# A helical minibinder against a Sphingobacterium regulator

The target is a winged helix-turn-helix transcriptional regulator from an unclassified Sphingobacterium, possibly just one domain of the protein.

Target sequence: MTKRNTAVEWKVLLIKAIAKQCPKRFGELRREMEDLAQTTLTVQLRELERDGILCRQIYAESPPRVEYKLSELGKTLLPVIERLDEWWASYQSERG

The starting binder has 69 residues: QEYSDEEEARVEEEIEDLADELLAWAEKTFGKVGTGSRGSSSKVFFYRLIKDLPNLLRKKAFKALRKKQ

Here is the predicted structure of the unmutated complex.
């Protein structure tokens, strides 16, 4: 049974995916986010760009190539996300 | 149900401690809330994340706890 992630959960996953391999193409993100509808993916990416977390680059090709990378401000969120992952891992280990 | 409530209370306390840690980090990194002349989007997103942390992690932790039951 597939569970729906919240917008925050999706944003964290997207930031992690782009940090792991930067820059990242829209199609690559879509493949990695199998349970995320394309319209939701677009909304989440647009919000992250609006908030200054991601930089979107469009290359004039046929068809156009769209890439995302973390902004310098976006990179400051990586320690936060790492801390969340550490908390979760510690929680599971202590209750495992 | 009493031991479940105790475990949930401990989880809430741990989450609150984490949220306090992240808030202190944000203030060290970005300055206090409302100090920027421009609304930094990373700053806004970061503080939104801290406000959502209890629900996100609590939801995952309680789900895992209930699966063990």
């Amino acid at each position: 049974m597939t569970k729906r992630n919240t917008a925050v959960e999706w944003k964290v996953l997207l930031i992690k995916a782009i940090a792991k391999q930067c820059p990242k193409r829209f199609g690559e993100l879509r493949r990695e986010m199998e349970d995320l509808a394309q319209t939701t993916l677009t909304v989440q990416l647009r919000e992250l760009e609006r908030d200054g977390i991601l930089c979107r680059q469009i290359y004039a090709e046929s068809p156009p190539r769209v890439e995302y990378k973390l902004s310098e401000l976006g990179k400051t969120l990586l320690p936060v996300i790492e801390r969340l992952d550490e908390w979760w891992a510690s929680y599971q280990s202590e209750r495992g | 149900q009493e031991y479940s409530d105790e475990e949930e209370a401990r989880v809430e306390e741990e989450i609150e401690d984490l949220a306090d840690e992240l808030l202190a980090w944000a203030e060290k990194t970005f300055g206090k809330v409302g100090t920027g002349s421009r609304g930094s989007s990373s700053k806004v997103f970061f503080y939104r994340l801290i406000k959502d942390l209890p629900n996100l992690l609590r939801k995952k932790a309680f789900k895992a706890l209930r699966k063990k039951q």

The site is mostly helical. It runs along the target from L73 to G96, taking in V80, R83, L84, W87 and Y91, and extends to the neighbouring stretches V8 to V12 and R50 to I53. The binder lays two helices across it. All structures and binding effects here are computed, and none has been measured. Each trial mutates the running best, initially the starting binder, and is compared with it.

## The hydrophobic faces of the two helices

Trial 1 makes L18Y and F30K, and predicted affinity is far lower. In the starting design, L18 of the first helix lies against target R83 and W87, while F30 rests on target T76. The variant cannot be placed reliably, so its contacts are unknown. Tyrosine may crowd the leucine's space, or lysine may be a poor substitute for a nonpolar ring.

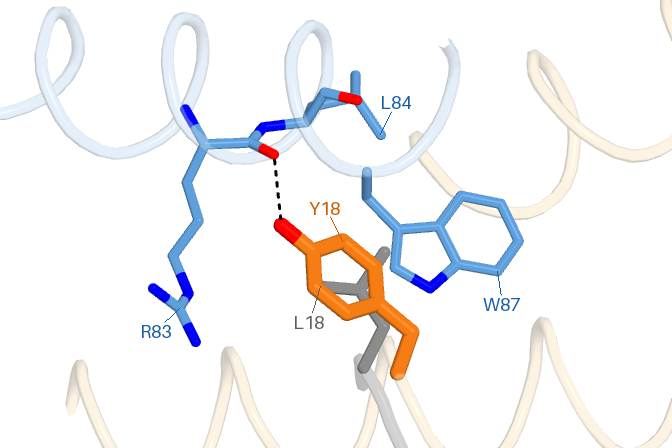
L18Y beside target R83, L84 and W87, with the old side chain gray, the new one orange and target residues blue. In every panel, a dashed line is a polar contact in that particular model; the discussion ignores those that don't recur across predictions.

With V11E, L22S, F46L and K59E in trial 2, computed binding drops steeply and no dependable pose emerges. Binder V11 normally meets target Y91, L22 meets target V80 and R83, and F46 meets target L77; K59 is peripheral. Making two hydrophobic contact residues polar is a plausible cause, though the four changes cannot be separated.

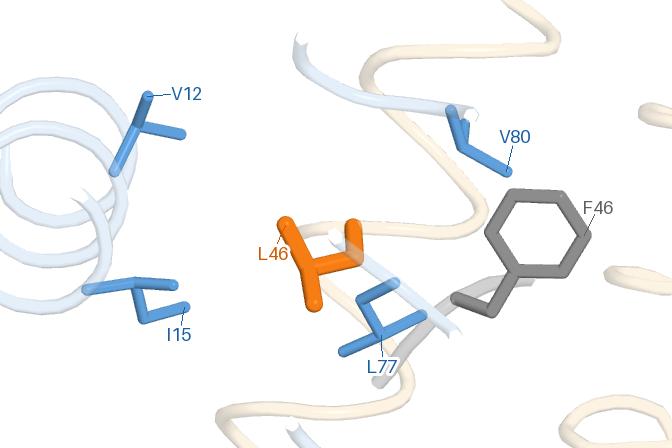
F46L with target V12, I15, L77 and V80.

Trial 3 pairs F46I with A64V, and the modelled interface improves. On the second helix, I46 keeps the phenylalanine's contact with target L77 and adds L73. Where A64 only grazed target W88, valine sits against both W88 and Y91. Binder E7 also gains a salt bridge to target R95. Both branched side chains seem to fit their nonpolar surroundings more fully, but neither can take sole credit. This becomes the running best.

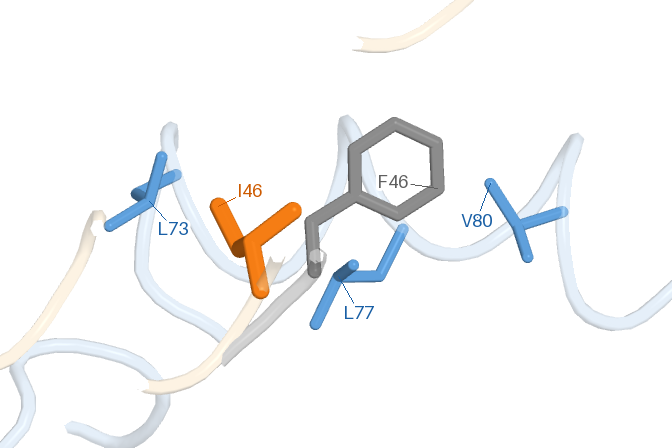
F46I with target L73, L77 and V80.

Trial 4 brings L22D, F30L, L56I and K59R, and the modelled interface deteriorates badly, leaving no trustworthy pose. In the running best, F30 touches target L73, L56 touches target E9, and K59 hardly reaches the target. Three of the swaps keep their chemical class, so I suspect L22D, which would press a carboxylate against target V80.

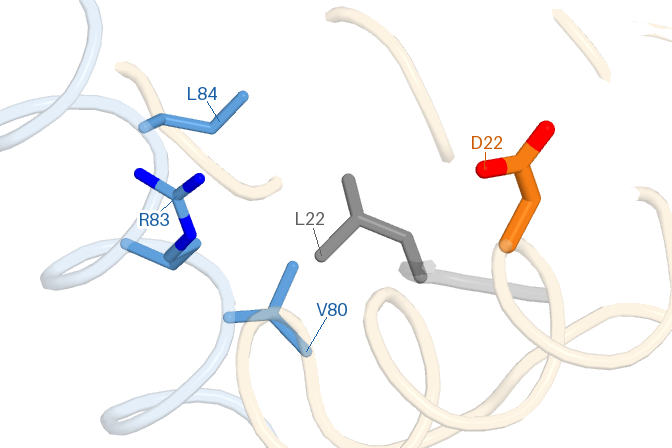
L22D near target V80, R83 and L84, with the variant laid onto the earlier design's pose.

In trial 5, E14M, I15E, L18F and E21P send computed binding sharply down. The binder's position becomes uncertain. These mutations remove the salt bridges from E14 to target R95 and from E21 to target R83, put a charge where I15 meets target W87, and enlarge L18. Proline may also disrupt the helix itself.

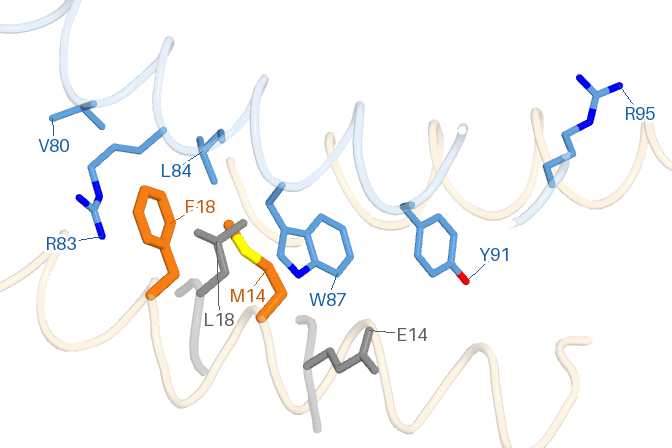
L18F and E14M with target V80, R83, L84, W87, Y91 and R95.

Predicted affinity is lower for trial 6, which combines L22I, S41N, S42D and K59L. I22 still touches target V80 but trades R83 for L84. N41 has no lasting contact, and L59 merely brushes target E9. D42 loses the serine's hydrogen bond to the backbone of target D51 and brings an acid toward an acidic neighbourhood, which may explain the decline.

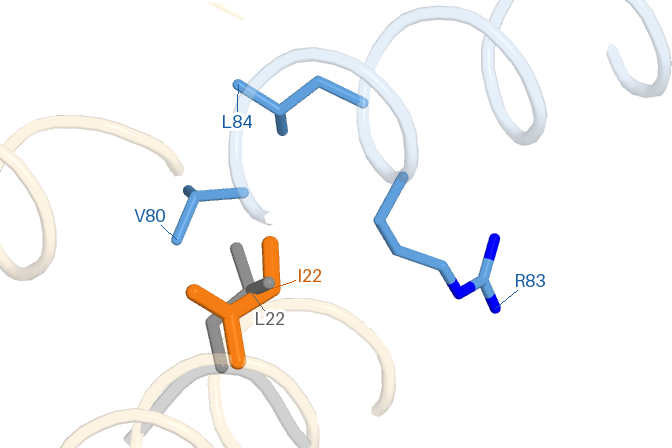
L22I with target V80, R83 and L84.

## The rim and the patch around target D51

Trial 7 makes P54V and L65A, and computed binding is essentially unchanged. Binder position 54 stays clear of the target with either residue. L65 only skims target Y91 and R95, and alanine still skims Y91. Some contacts shift elsewhere, but neither side chain appears to contribute much. The running best stays.

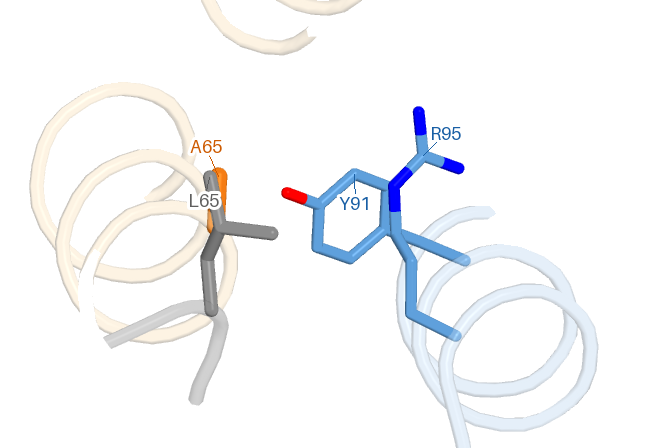
L65A near target Y91 and R95.

For R10Q and F45L, trial 8, predicted affinity is much lower. Binder position 10 remains marginal to target R95. F45, however, spans target K11, L48, D51, I53 and L77, whereas leucine reaches only D51. The bridge from binder E7 to target R95 also disappears, as do contacts from binder W25 and F30. The loss is spread across the interface and cannot be pinned on the missing ring.

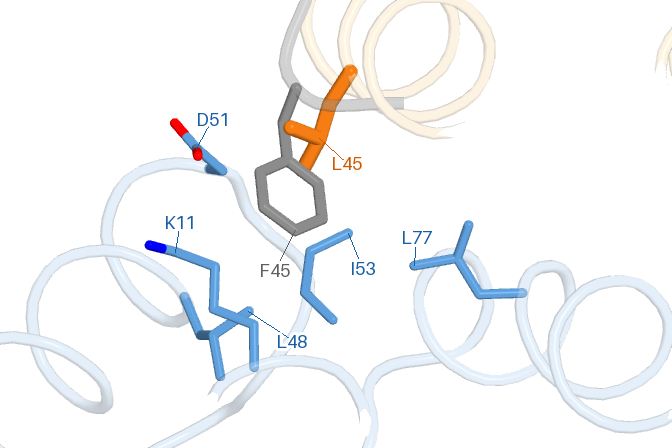
F45L with target K11, L48, D51, I53 and L77.

Trial 9 introduces E7Q, I15Y, L53N and L65Y, and the modelled interface deteriorates severely. With no reliable pose, only the old contacts guide us. Glutamine cannot keep E7's salt bridge to target R95, tyrosine adds bulk against target W87, and asparagine makes the contact with target L84 polar. Position 65 was only at the fringe.

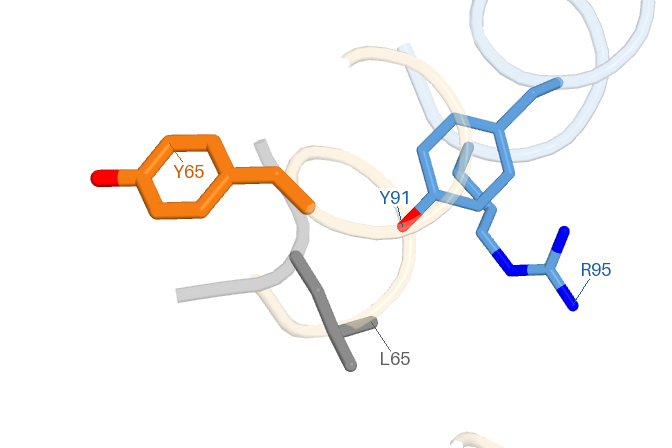
L65Y near target Y91 and R95, with the variant laid onto the earlier design's pose.

E21D and S41R, in trial 10, leave predicted affinity about level. Aspartate preserves both the salt bridge and the close contact with target R83, whose flexible side chain presumably accommodates a shorter acid. R41 only brushes target R50 and D51. The running best is kept.

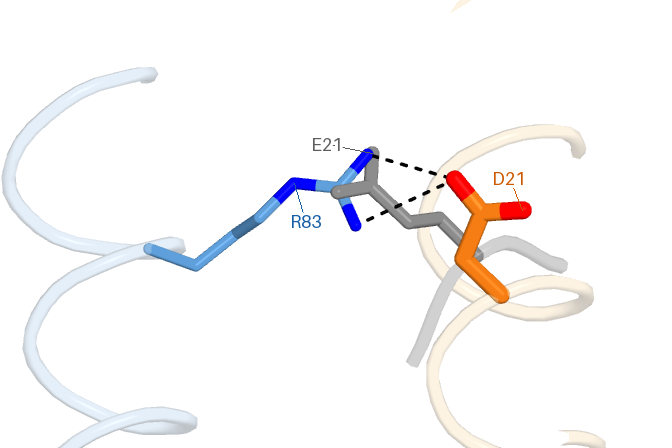
E21D with target R83.

## The aromatic end of the site and the contacts flanking it

Trial 11 makes L57F and K60T, and computed binding falls a long way. The model no longer settles on a pose. Binder L57 had nestled against target L84 and W87, while K60 lay on target W88. A rigid ring may not fit the leucine's place, and threonine lacks the long aliphatic stem with which lysine can cover a tryptophan.

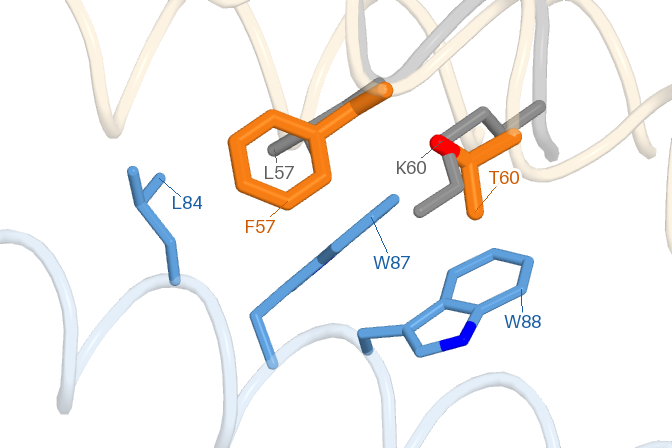
L57F and K60T with target L84, W87 and W88.

With E21R and V64A in trial 12, predicted affinity is far lower, and the placement is again unreliable. Arginine would face target R83 with a like charge where there was a salt bridge, and alanine gives up the valine's hold on target W88 and Y91. Since the starting design docked with A64, the charge reversal is the likelier culprit.

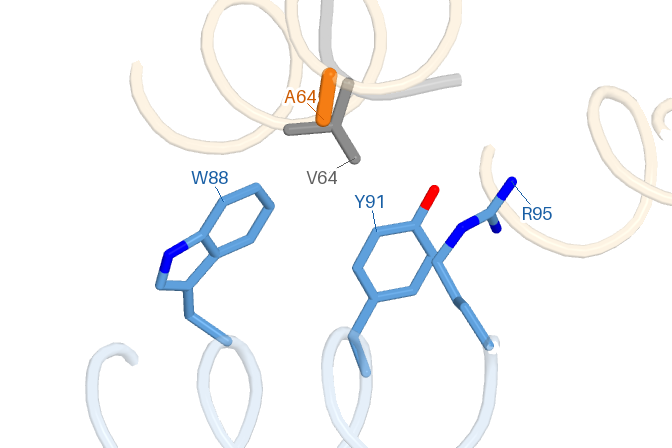
V64A with target W88, Y91 and R95.

The pair F45N and K60I, trial 13, brings computed binding down. I60 still lies on target W88. N45 forms a hydrogen bond to target D51 but gives up the ring's contacts with K11, L48, I53 and L77. Within this pair, the new polar bond apparently does not make up for what is lost.

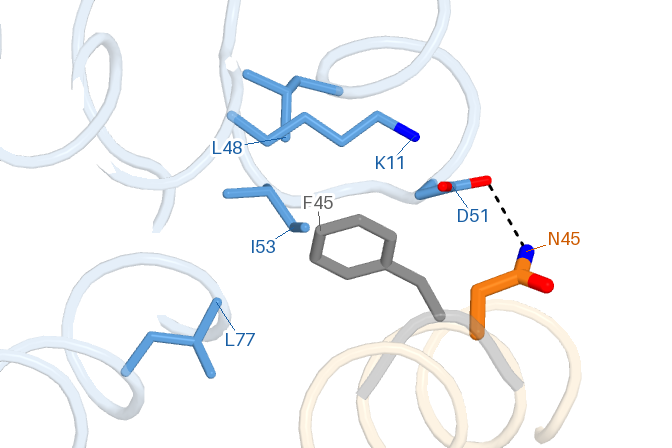
F45N with target K11, L48, D51, I53 and L77.

Trial 14 combines E14D and F45V, and the modelled interface holds about steady. D14 rests on target W87, losing the bridge to R95 but also an unfavourable approach to E94. V45 retains just target D51 and I53. Elsewhere, binder L57 gains target W88, while binder E7 and S42 lose their polar bonds. The contacts do not explain the even result, but the ring at 45 is evidently dispensable here. The running best is unchanged.

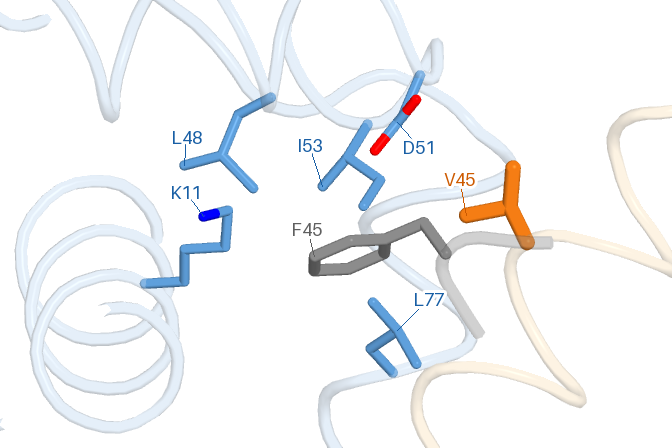
F45V with target K11, L48, D51, I53 and L77.

## Around target L84, W87 and T76

In trial 15, I15M, R38Y, L53M and K59Q give higher predicted affinity. M15 stays on target W87. M53 keeps target L84 and also reaches V8 and V12, as suits a long, flexible nonpolar chain. In the binder's loop, Y38 finds target L73 where arginine had no stable partner, while Q59 stays off the target. Binder E14 gains a hydrogen bond to target W87 and no longer crowds E94. Broader hydrophobic coverage probably helps, and all four mutations pass into the running best.

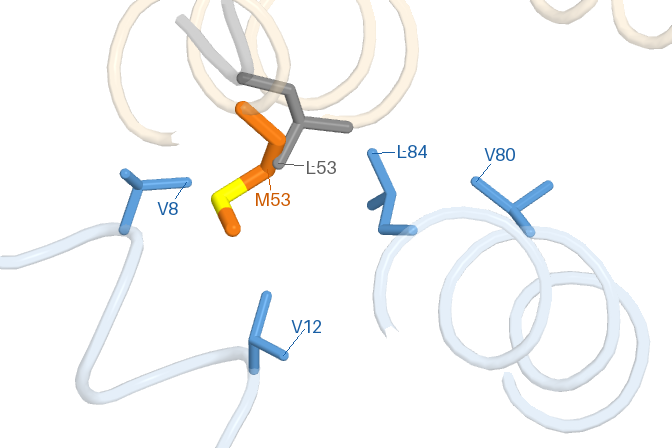
L53M with target V8, V12, V80 and L84.

Trial 16 makes E7F, S42A, M53L and A61L, and the modelled interface deteriorates drastically, with no credible pose. The changes remove E7's bridge to target R95 and S42's hydrogen bond to the target D51 backbone. They also enlarge A61, which already sits against target Y91. Leucine at 53 docked in earlier designs, so that reversion is unlikely to be the whole explanation.

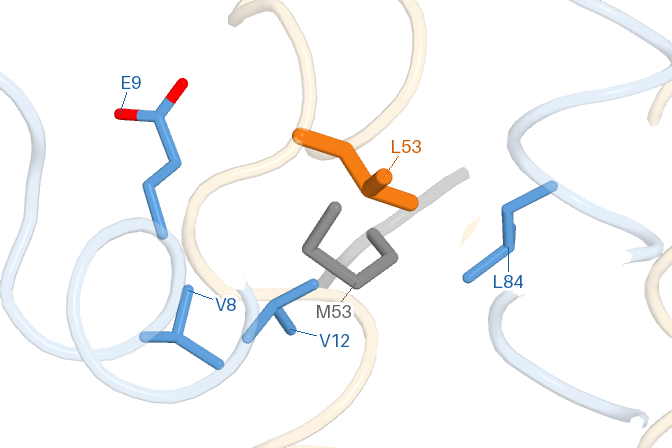
M53L near target V8, E9, V12 and L84, with the variant laid onto the earlier design's pose.

Computed binding goes down in trial 17, with E7K, E14D, Y38F and K63Q. F38 keeps its contact with target L73, and position 63 loses only a glancing one. K7 and D14 both forfeit salt bridges to target R95, and D14 also loses the hydrogen bond to target W87. Both bridges went in trial 14 without a net cost, so the lost hydrogen bond or the positive lysine near R95 may be the difference.

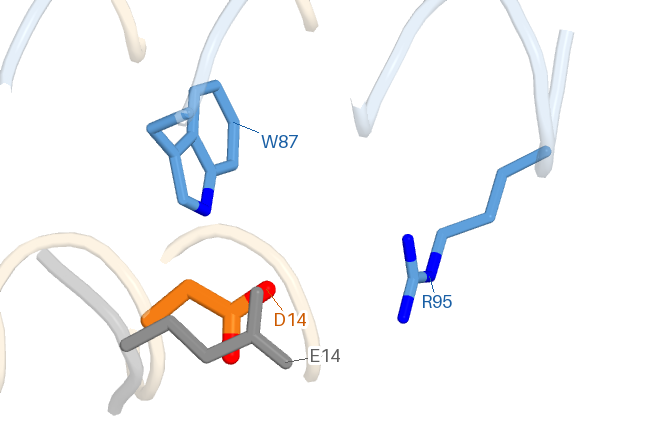
E14D with target W87 and R95.

Trial 18 pairs W25Y with F45E, and the modelled interface improves. On the first helix, W25 lay over target T76, L77 and V80. Tyrosine covers P79 and V80 and hydrogen bonds to the T76 backbone, while binder T29 and F30 also settle against T76. E45 keeps only target D51, an awkward like-charge neighbour. The contacts therefore point to tyrosine as the source of the gain, although neither mutation is tested alone. Both join the running best.

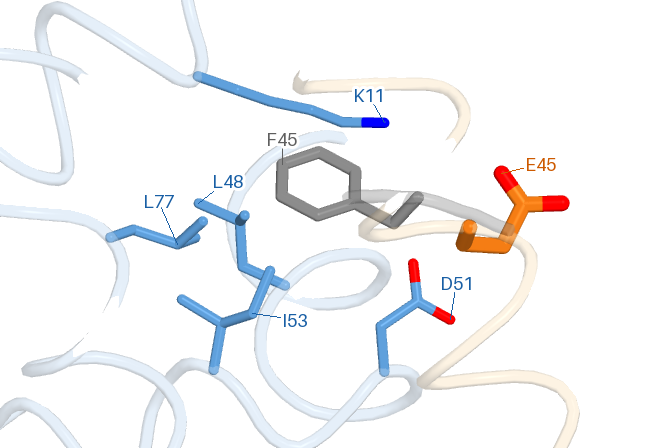
F45E with target K11, L48, D51, I53 and L77.

## The complex as a whole

The best design overall is that of trial 18, carrying I15M, W25Y, R38Y, F45E, F46I, L53M, K59Q and A64V. Its interface is modelled with confidence, and its predicted affinity is far higher than the starting binder's.

Final sequence: QEYSDEEEARVEEEMEDLADELLAYAEKTFGKVGTGSYGSSSKVEIYRLIKDMPNLLRQKAFKVLRKKQ

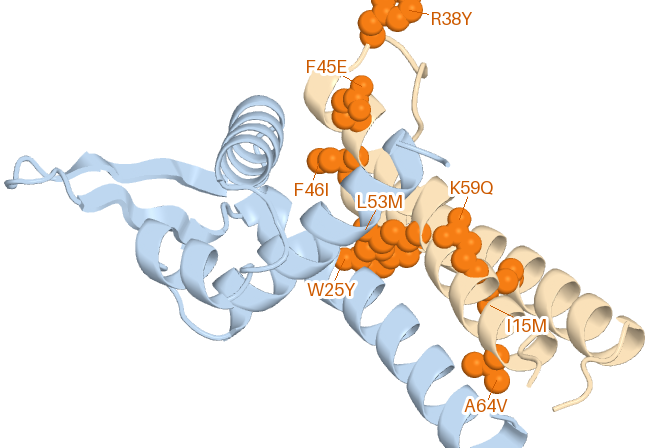
The whole final complex, with the target pale blue, the binder pale orange and side chains that differ from the start as orange spheres.

The predictions favor a continuous nonpolar face along the target's helices. Binder M15 and L57 cover target W87, L18 and L22 line target R83 and V80, M53 joins target V12 and L84, and I46 meets target I53 and L73. At the aromatic end, a long side chain at binder 60 lies on target W88, and a small alanine at 61 meets target Y91. Valine at 64 arrived with a gain, though it finally rests on target G96.

Around that face, the predictions favor an acid at binder 21 for target R83, glutamates at 7 and 14 for target R95, and a tyrosine at 25 that can bond to the target T76 backbone. Binder 54 and 65 tolerate the small nonpolar residues tried. Position 45 gives mixed results and does not require a ring.

Because mutations always came in groups, the cautions are inferences. The predictions favor avoiding polar residues at binder 15, 22 and 53, aromatic rings at 15, 18 and 57, extra bulk at 61, proline within the first helix, and positive charges at 7 and 21 opposite the target's arginines.